Scientist: Which surface of the target does this antibody Fv cover?

Colleague: A mostly helical patch of holo-[acyl-carrier-protein] synthase from Eubacteriales, where arginines and lysines border aromatic side chains. Every structure and binding outcome here is computed, not measured.

Scientist: The target sequence is: MIAGIGMDMVEIHRVVKACERAAFLKKYFTEAERELIAVDLKRAADNFAVKEAVSKMFGTGFREISPIDIECLRDKLGKPYVNLYGKAAEYKRLLSIDEIYVTITNTRELSAAVAVGETKNEISYESRTDEGD

The starting binder is: VH: DVQLQESGPSLVKPSQTLSLTCSVTGDSSFNPFWSWIRKFPGNRLEYMGFVMDKDFTEYNPSLKSRISITRDTSKNQYYLDLNSVTTEDTATYYCANYNLDYWGQGTLVTVSA VL: DIVLTQSPATLSVTPGNSVSLSCRASQSVDNVLHWYQQKSHESPRLLIKYADDRFSGIPSRFSGSGSGTDFTLSINSVETEDFGMYFCQQDDDEPATFGGGTKLEIK

Predicted structure:
Amino acid sequence: MIAGIGMDMVEIHRVVKACERAAFLKKYFTEAERELIAVDLKRAADNFAVKEAVSKMFGTGFREISPIDIECLRDKLGKPYVNLYGKAAEYKRLLSIDEIYVTITNTRELSAAVAVGETKNEISYESRTDEGD
Amino acid sequence: DVQLQESGPSLVKPSQTLSLTCSVTGDSSFNPFWSWIRKFPGNRLEYMGFVMDKDFTEYNPSLKSRISITRDTSKNQYYLDLNSVTTEDTATYYCANYNLDYWGQGTLVTVSA
Amino acid sequence: DIVLTQSPATLSVTPGNSVSLSCRASQSVDNVLHWYQQKSHESPRLLIKYADDRFSGIPSRFSGSGSGTDFTLSINSVETEDFGMYFCQQDDDEPATFGGGTKLEIK
């Protein structure tokens, strides 16, 4: 069942501009994320939108969770996924969230992301769409 | 084409709160990122902090107990509140973009009895 | 906090001559060191970012060099509009910090 949902939008230009400060990249993005950003600066805006969407899915915003604790990467098909660390990992456990699904879309000017948290119940069953739900 | 203008009182008494406004024109950004910096007598500059979105702020640790940076995106305004000021807070206060590549004109604030 | 020490505090120069301004960091800041100019009654103006990358619109007579702890701003053939204060700023470690400045004045 769905345990939470969050959405956010960021202006690509502002996040790309912020990346000109080394401190911004070092503080808010993991090394693996910075490798993605080095290939395409727009991925910084995409990933920041994901970090905000996940924080809203938890209901905490960034008052309790640091953006670096929400790592957004891409799988073999280019699909975004998240790894959680620190306080973000603690909230995932405290809220009994088993899986987190994220998606990203862009306009020329905006990056938008949605995050959905799923909790499995004890009366769950398999279906042909149960790969991460 | 972006213009930054600081405004607020030029004189504040010790123990009061210093409150300044940065008014921004020529920027239609949905979620702009802004900083506050001050320059003391004797030309020492101090980075005070920034605001990036509604609730995402970071402050210089030396000011963390006294400082608040907030925004009103409907007015394109950013605010600095510095509590419990002393004469050592006398400085010229600047707002600037997060990247510090363009700055307001600055406003001198004197803290004295 | 990372302390940035600028030297000399004041540098007197005749227009047309070249000068070098020094900034030394208390620990390595890699190349994350920026230079600003501030003229009387004006706001700071970014000149050089990342030790040697001249900002848009800055004349080619300004150049930067260095890494780690030792940085230099060079001004070839100083013009009358170049007189004022020069600050270095590091952004490698929090909080961001500035040097004490070098005043460039007419000899």

Numbering runs sequentially along each chain. H: and L: mark the binder's heavy and light chains; unprefixed residues are the target's. The reference is the best design so far. What about tyrosine in place of H:Phe33 and glutamate in place of L:Asp91?

Colleague: H:Phe33 rests on Arg14, Val15 and Ala18, while L:Asp91 forms a salt bridge with Arg21. The modelled interaction gets much weaker. No reliable pose emerges, so crowding by the longer side chains is only a guess.

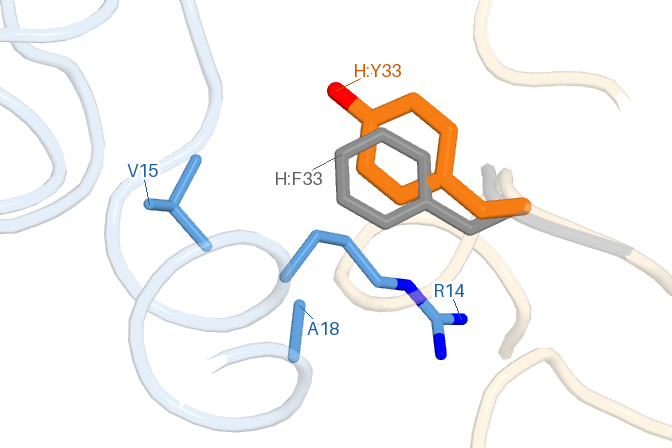
Tyrosine in place of H:Phe33, overlaid on the starting pose near Arg14, Val15 and Ala18, with the old side chain gray, the new orange and the target blue. In every panel, a dashed line is a polar contact in that particular model; the text counts only contacts that most of the models share.

Scientist: Valine in place of H:Met52, with threonine in place of H:Asn99?

Colleague: The methionine contacts Phe24; the asparagine hydrogen-bonds to Lys17's backbone. This pair weakens the modelled interaction. Valine only grazes Arg14, and threonine lies against Lys17 and Glu20 without that bond. Both may be too short-reaching.

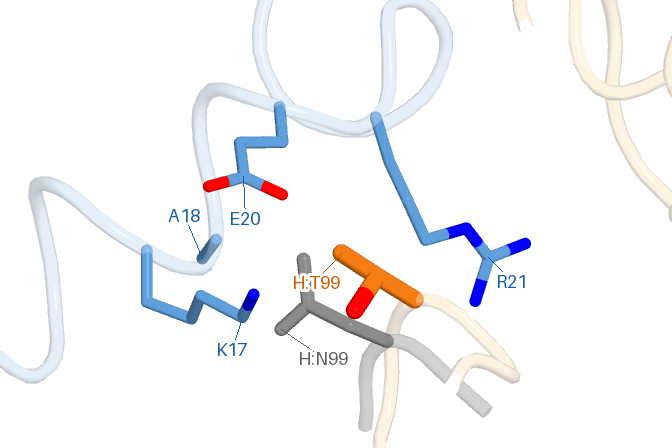
Threonine in place of H:Asn99, near Lys17 and Glu20.

Scientist: Leucine in place of L:Tyr50, and glutamine in place of L:Glu94?

Colleague: The tyrosine hydrogen-bonds to the backbone of Glu20 and Ala22, and the glutamate pairs with Lys27. The modelled interaction is essentially unchanged, so the reference stays. Leucine makes no lasting contact, while glutamine touches Ala23 and Lys27. Rearranged heavy-chain contacts may compensate for the lost bonds.

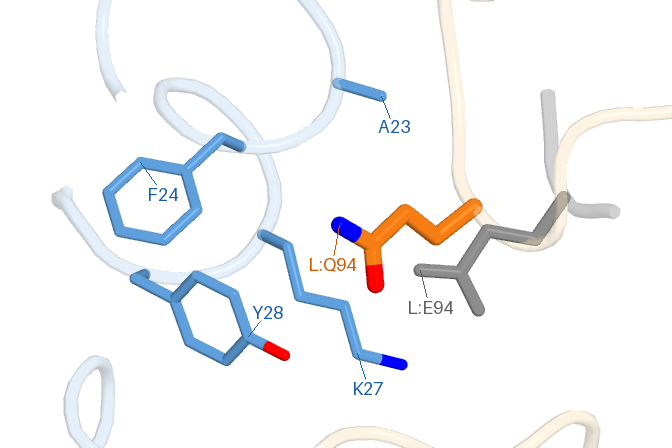
Glutamine in place of L:Glu94, near Ala23 and Lys27.

Scientist: How about serine in place of H:Phe33 and glutamate in place of H:Tyr98?

Colleague: Both rings touch Ala18, and H:Tyr98 also meets Arg21 and Phe24. The modelled interaction becomes far weaker, with no dependable pose. Losing two aromatics probably removes too much packing surface.

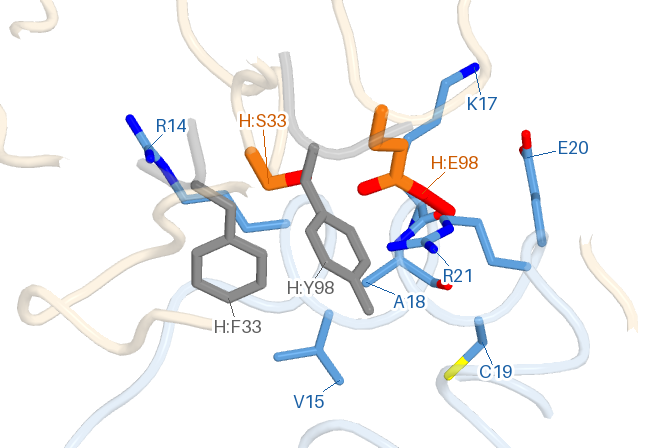
Glutamate in place of H:Tyr98 and serine in place of H:Phe33, near Arg14, Ala18 and Arg21.

Scientist: Aspartate in place of both H:Pro32 and H:Asn99?

Colleague: The proline brushes Arg14, and the asparagine bonds to Lys17's backbone. The modelled interaction gets stronger, and this variant becomes the reference. The pose shifts: H:Asp32 grazes Lys17, and H:Asp99 takes over the Lys17 salt bridge from H:Asp101, despite lying near Glu20. H:Phe33 and H:Tyr98 now also press against Lys17. Enclosing that lysine plausibly helps, though neither replacement is isolated.

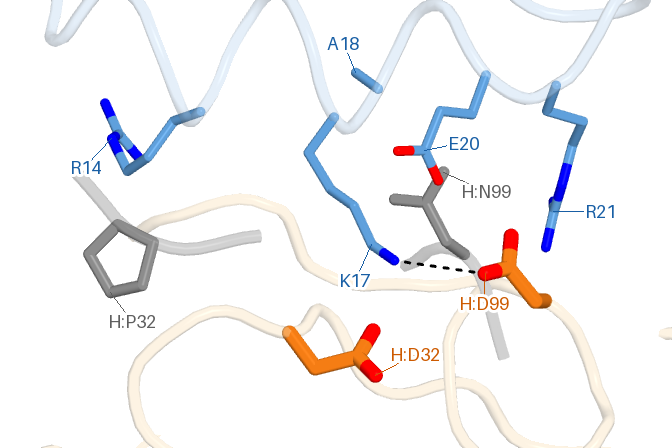
Aspartate in place of H:Asn99 and H:Pro32, near Arg14, Lys17 and Glu20.

Scientist: Glycine in place of H:Asp53, plus tyrosine in place of L:Asp91?

Colleague: H:Asp53 skims Arg14; L:Asp91 pairs with Arg21 and makes a backbone hydrogen bond to Ala23. Here the modelled interaction weakens sharply. Glycine still skims Arg14, and tyrosine lies against Arg21 but makes neither bond, a likely cost.

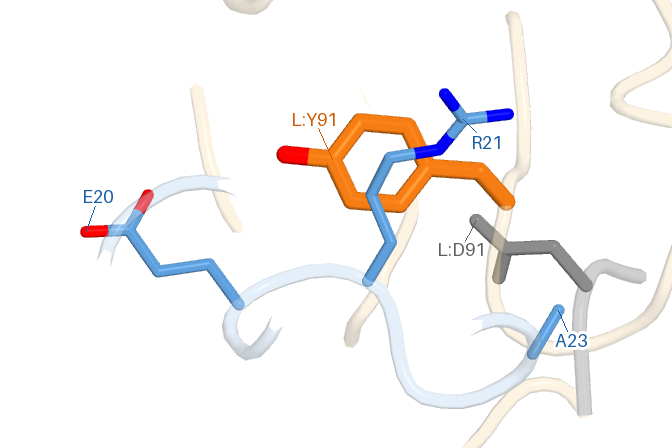
Tyrosine in place of L:Asp91, near Arg21 and Ala23.

Scientist: And glutamate in place of H:Leu100, with serine in place of L:Asp91?

Colleague: The leucine scarcely reaches Arg21, the aspartate's salt-bridge partner. The result is a much weaker modelled interaction. Glutamate pairs with Lys17 but approaches the like-charged Glu20; serine keeps the Ala23 bond and loses Arg21. Counting the earlier glutamate at L:91, that position seems to need both negative charge and short length, although each variant carries another replacement.

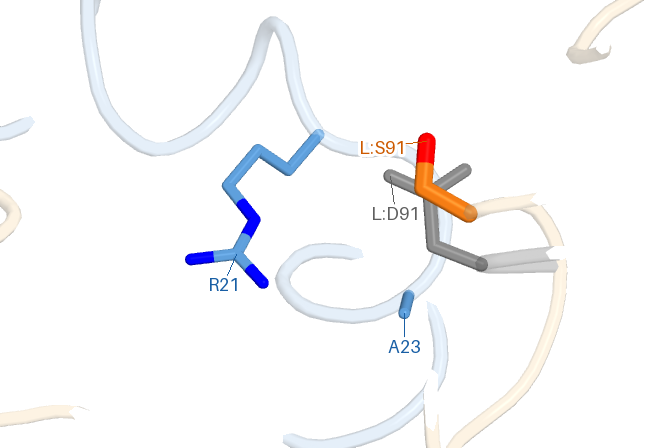
Serine in place of L:Asp91, near Arg21 and Ala23.

Scientist: Glutamate in place of H:Asp53, and glutamine in place of H:Asp99?

Colleague: The former brushes Arg14, and the latter pairs with Lys17. The modelled interaction gets weaker. Glutamate adds no contact, and glutamine bonds only to Lys17's backbone, while H:Phe33 and H:Tyr98 lose their packing there. Charge at H:99 probably helps hold that cluster together.

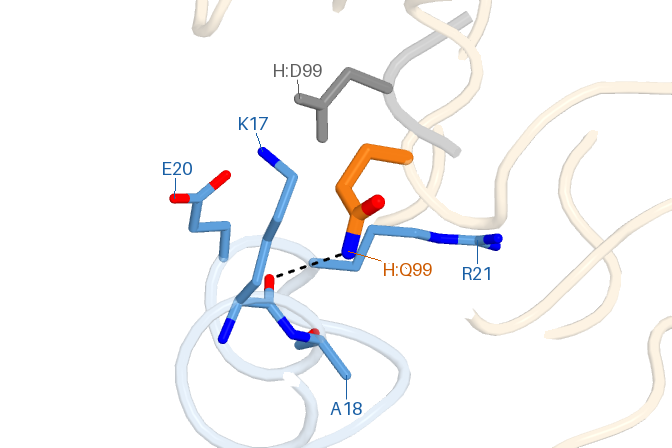
Glutamine in place of H:Asp99, near Lys17 and Glu20.

Scientist: What about threonine in place of H:Asp55 and leucine in place of L:Ala96?

Colleague: Neither old residue consistently touches the target in the reference. Together the replacements strengthen the modelled interaction, and both carry forward. Leucine packs against Arg21, perhaps filling a gap beside it. Threonine grazes Glu52, where removing a negative charge may ease repulsion.

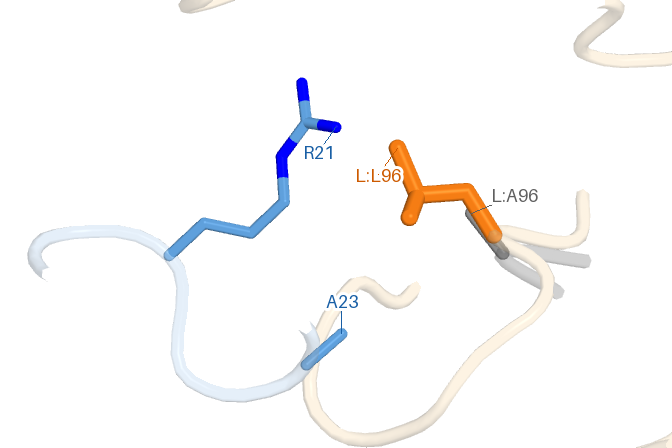
Leucine in place of L:Ala96, near Arg21 and Ala23.

Scientist: Aspartate in place of H:Asn31, with leucine in place of H:Phe56?

Colleague: The asparagine lightly touches His13, Arg14 and Lys17; the phenylalanine nestles among Phe24, Tyr28, Phe48 and Phe62. The modelled interaction holds about level, leaving the reference as it is. Leucine keeps only Tyr28 and Phe48, a loss possibly offset by aspartate's hydrogen bond to His13.

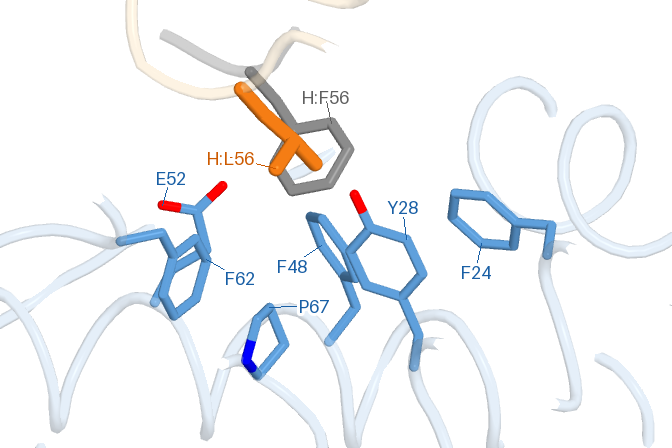
Leucine in place of H:Phe56, near Phe24, Tyr28, Phe48 and Phe62.

Scientist: Aspartate in place of H:Phe33, and phenylalanine in place of L:Asp92?

Colleague: H:Phe33 now covers Arg14, Lys17 and Ala18, and L:Asp92 pairs with Lys26. A weaker modelled interaction follows. Aspartate gains a salt bridge to Arg14, while phenylalanine lies against Lys26 and bonds to Ala23 through its backbone. These apparently cannot repay the lost ring packing and Lys26 salt bridge.

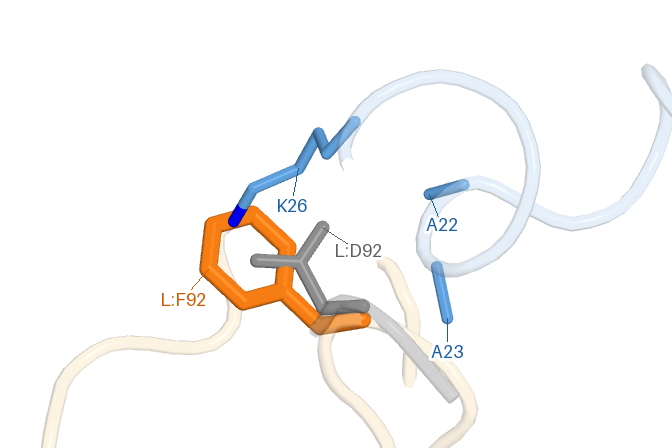
Phenylalanine in place of L:Asp92, near Ala23 and Lys26.

Scientist: Glycine in place of H:Asp32, with tyrosine in place of H:Phe33?

Colleague: The aspartate skims Arg14 and Lys17, which the ring covers along with Ala18. The modelled interaction weakens. Glycine has no persistent contact; tyrosine bonds to Arg14's backbone but loses Ala18. An unsubstituted ring may fit best, or glycine may loosen the loop.

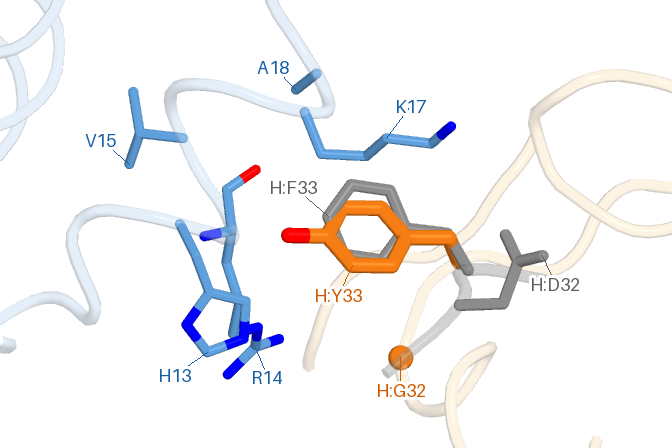
Tyrosine in place of H:Phe33 and glycine in place of H:Asp32, near Arg14, Lys17 and Ala18.

Scientist: Histidine in place of H:Tyr98, and glutamate in place of L:Asp93?

Colleague: The tyrosine spans Lys17, Ala18 and Arg21; the aspartate just reaches Ala23. This variant's modelled interaction is weaker. Glutamate's contact is equally faint, and histidine keeps Ala18 and Arg21 but loses Lys17, suggesting that a larger ring suits the site.

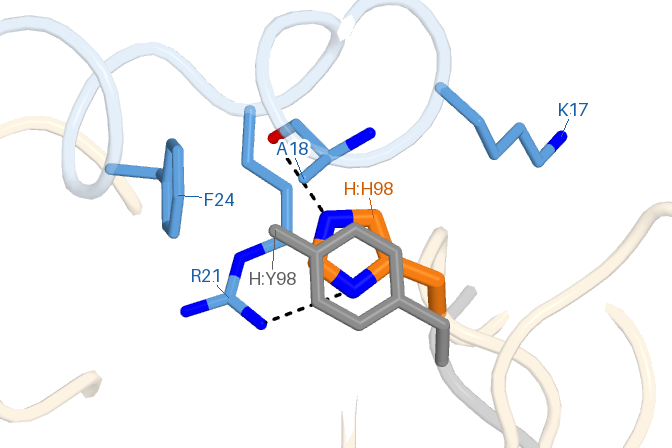
Histidine in place of H:Tyr98, near Lys17, Ala18 and Arg21.

Scientist: Aspartate in place of both H:Glu58 and L:Glu94?

Colleague: H:Glu58 pairs with Lys27 and rests on Tyr28, while L:Glu94 now only packs against Lys27. The modelled interaction grows stronger, making this the reference. Both aspartates form salt bridges with Lys27, and H:Asp58 also hydrogen-bonds to Tyr28. Shorter side chains seem to position the charges better.

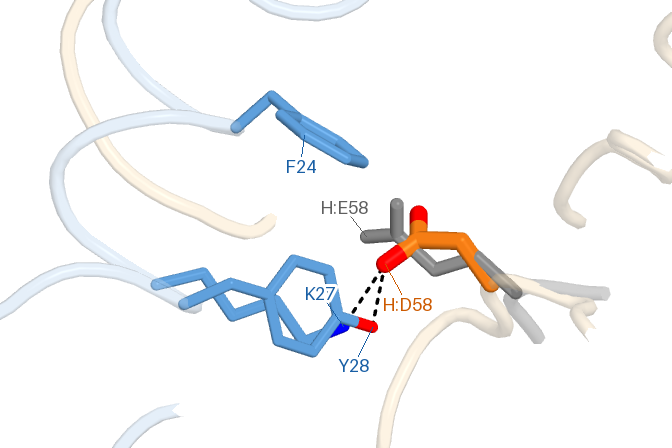
Aspartate in place of H:Glu58, near Lys27 and Tyr28.

Scientist: Tryptophan in place of H:Met52, with tyrosine in place of H:Thr57?

Colleague: The methionine contacts Arg14, Val15 and Phe48; the threonine brushes Tyr28. With these, the modelled interaction gets weaker. Tryptophan keeps only Arg14, tyrosine finds no steady partner, and H:Phe56 loses Phe62 and Pro67. Like valine, tryptophan may lack methionine's slender, flexible reach.

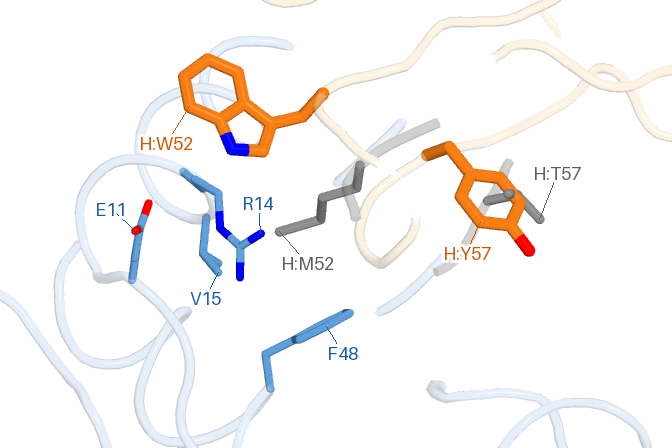
Tryptophan in place of H:Met52 and tyrosine in place of H:Thr57, near Arg14, Val15 and Phe48.

Scientist: Which design comes out best overall?

Colleague: The one carrying H:Asp32, H:Thr55, H:Asp58, H:Asp99, L:Asp94 and L:Leu96. Its modelled interaction is much stronger than the starting design's, and its sequence is: VH: DVQLQESGPSLVKPSQTLSLTCSVTGDSSFNDFWSWIRKFPGNRLEYMGFVMDKTFTDYNPSLKSRISITRDTSKNQYYLDLNSVTTEDTATYYCANYDLDYWGQGTLVTVSA VL: DIVLTQSPATLSVTPGNSVSLSCRASQSVDNVLHWYQQKSHESPRLLIKYADDRFSGIPSRFSGSGSGTDFTLSINSVETEDFGMYFCQQDDDDPLTFGGGTKLEIK

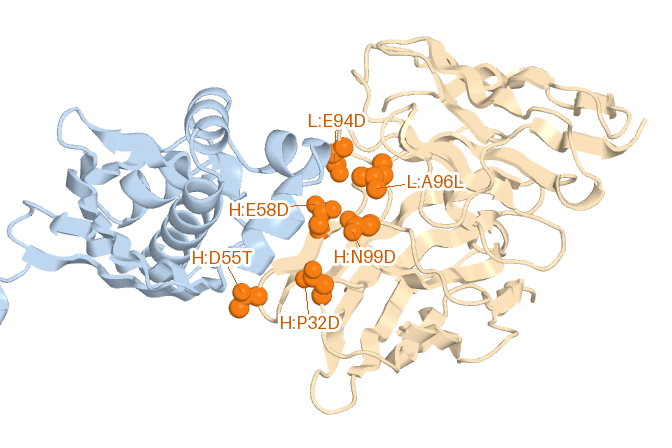
The whole final complex, with the target pale blue, the binder pale orange and the changed side chains as orange spheres.

Scientist: So what does this target want from a binder?

Colleague: The predictions favor short acidic side chains facing its positive charges: H:Asp99 at Lys17, L:Asp91 at Arg21, L:Asp92 at Lys26, and H:Asp58 with L:Asp94 at Lys27. They also favor the rings of H:Phe33 and H:Tyr98 over Lys17 and Ala18, leucine at L:96 against Arg21, and flexible H:Met52 reaching Val15 and Phe48. H:Phe56 fills the aromatic patch, though leucine there appears tolerable.

They argue against replacing L:Asp91, trading the H:33 or H:98 ring for a smaller polar group, adding a hydroxyl at H:33, or putting branched or bulky residues at H:52. Because every replacement comes paired with another, each single-position preference remains an inference.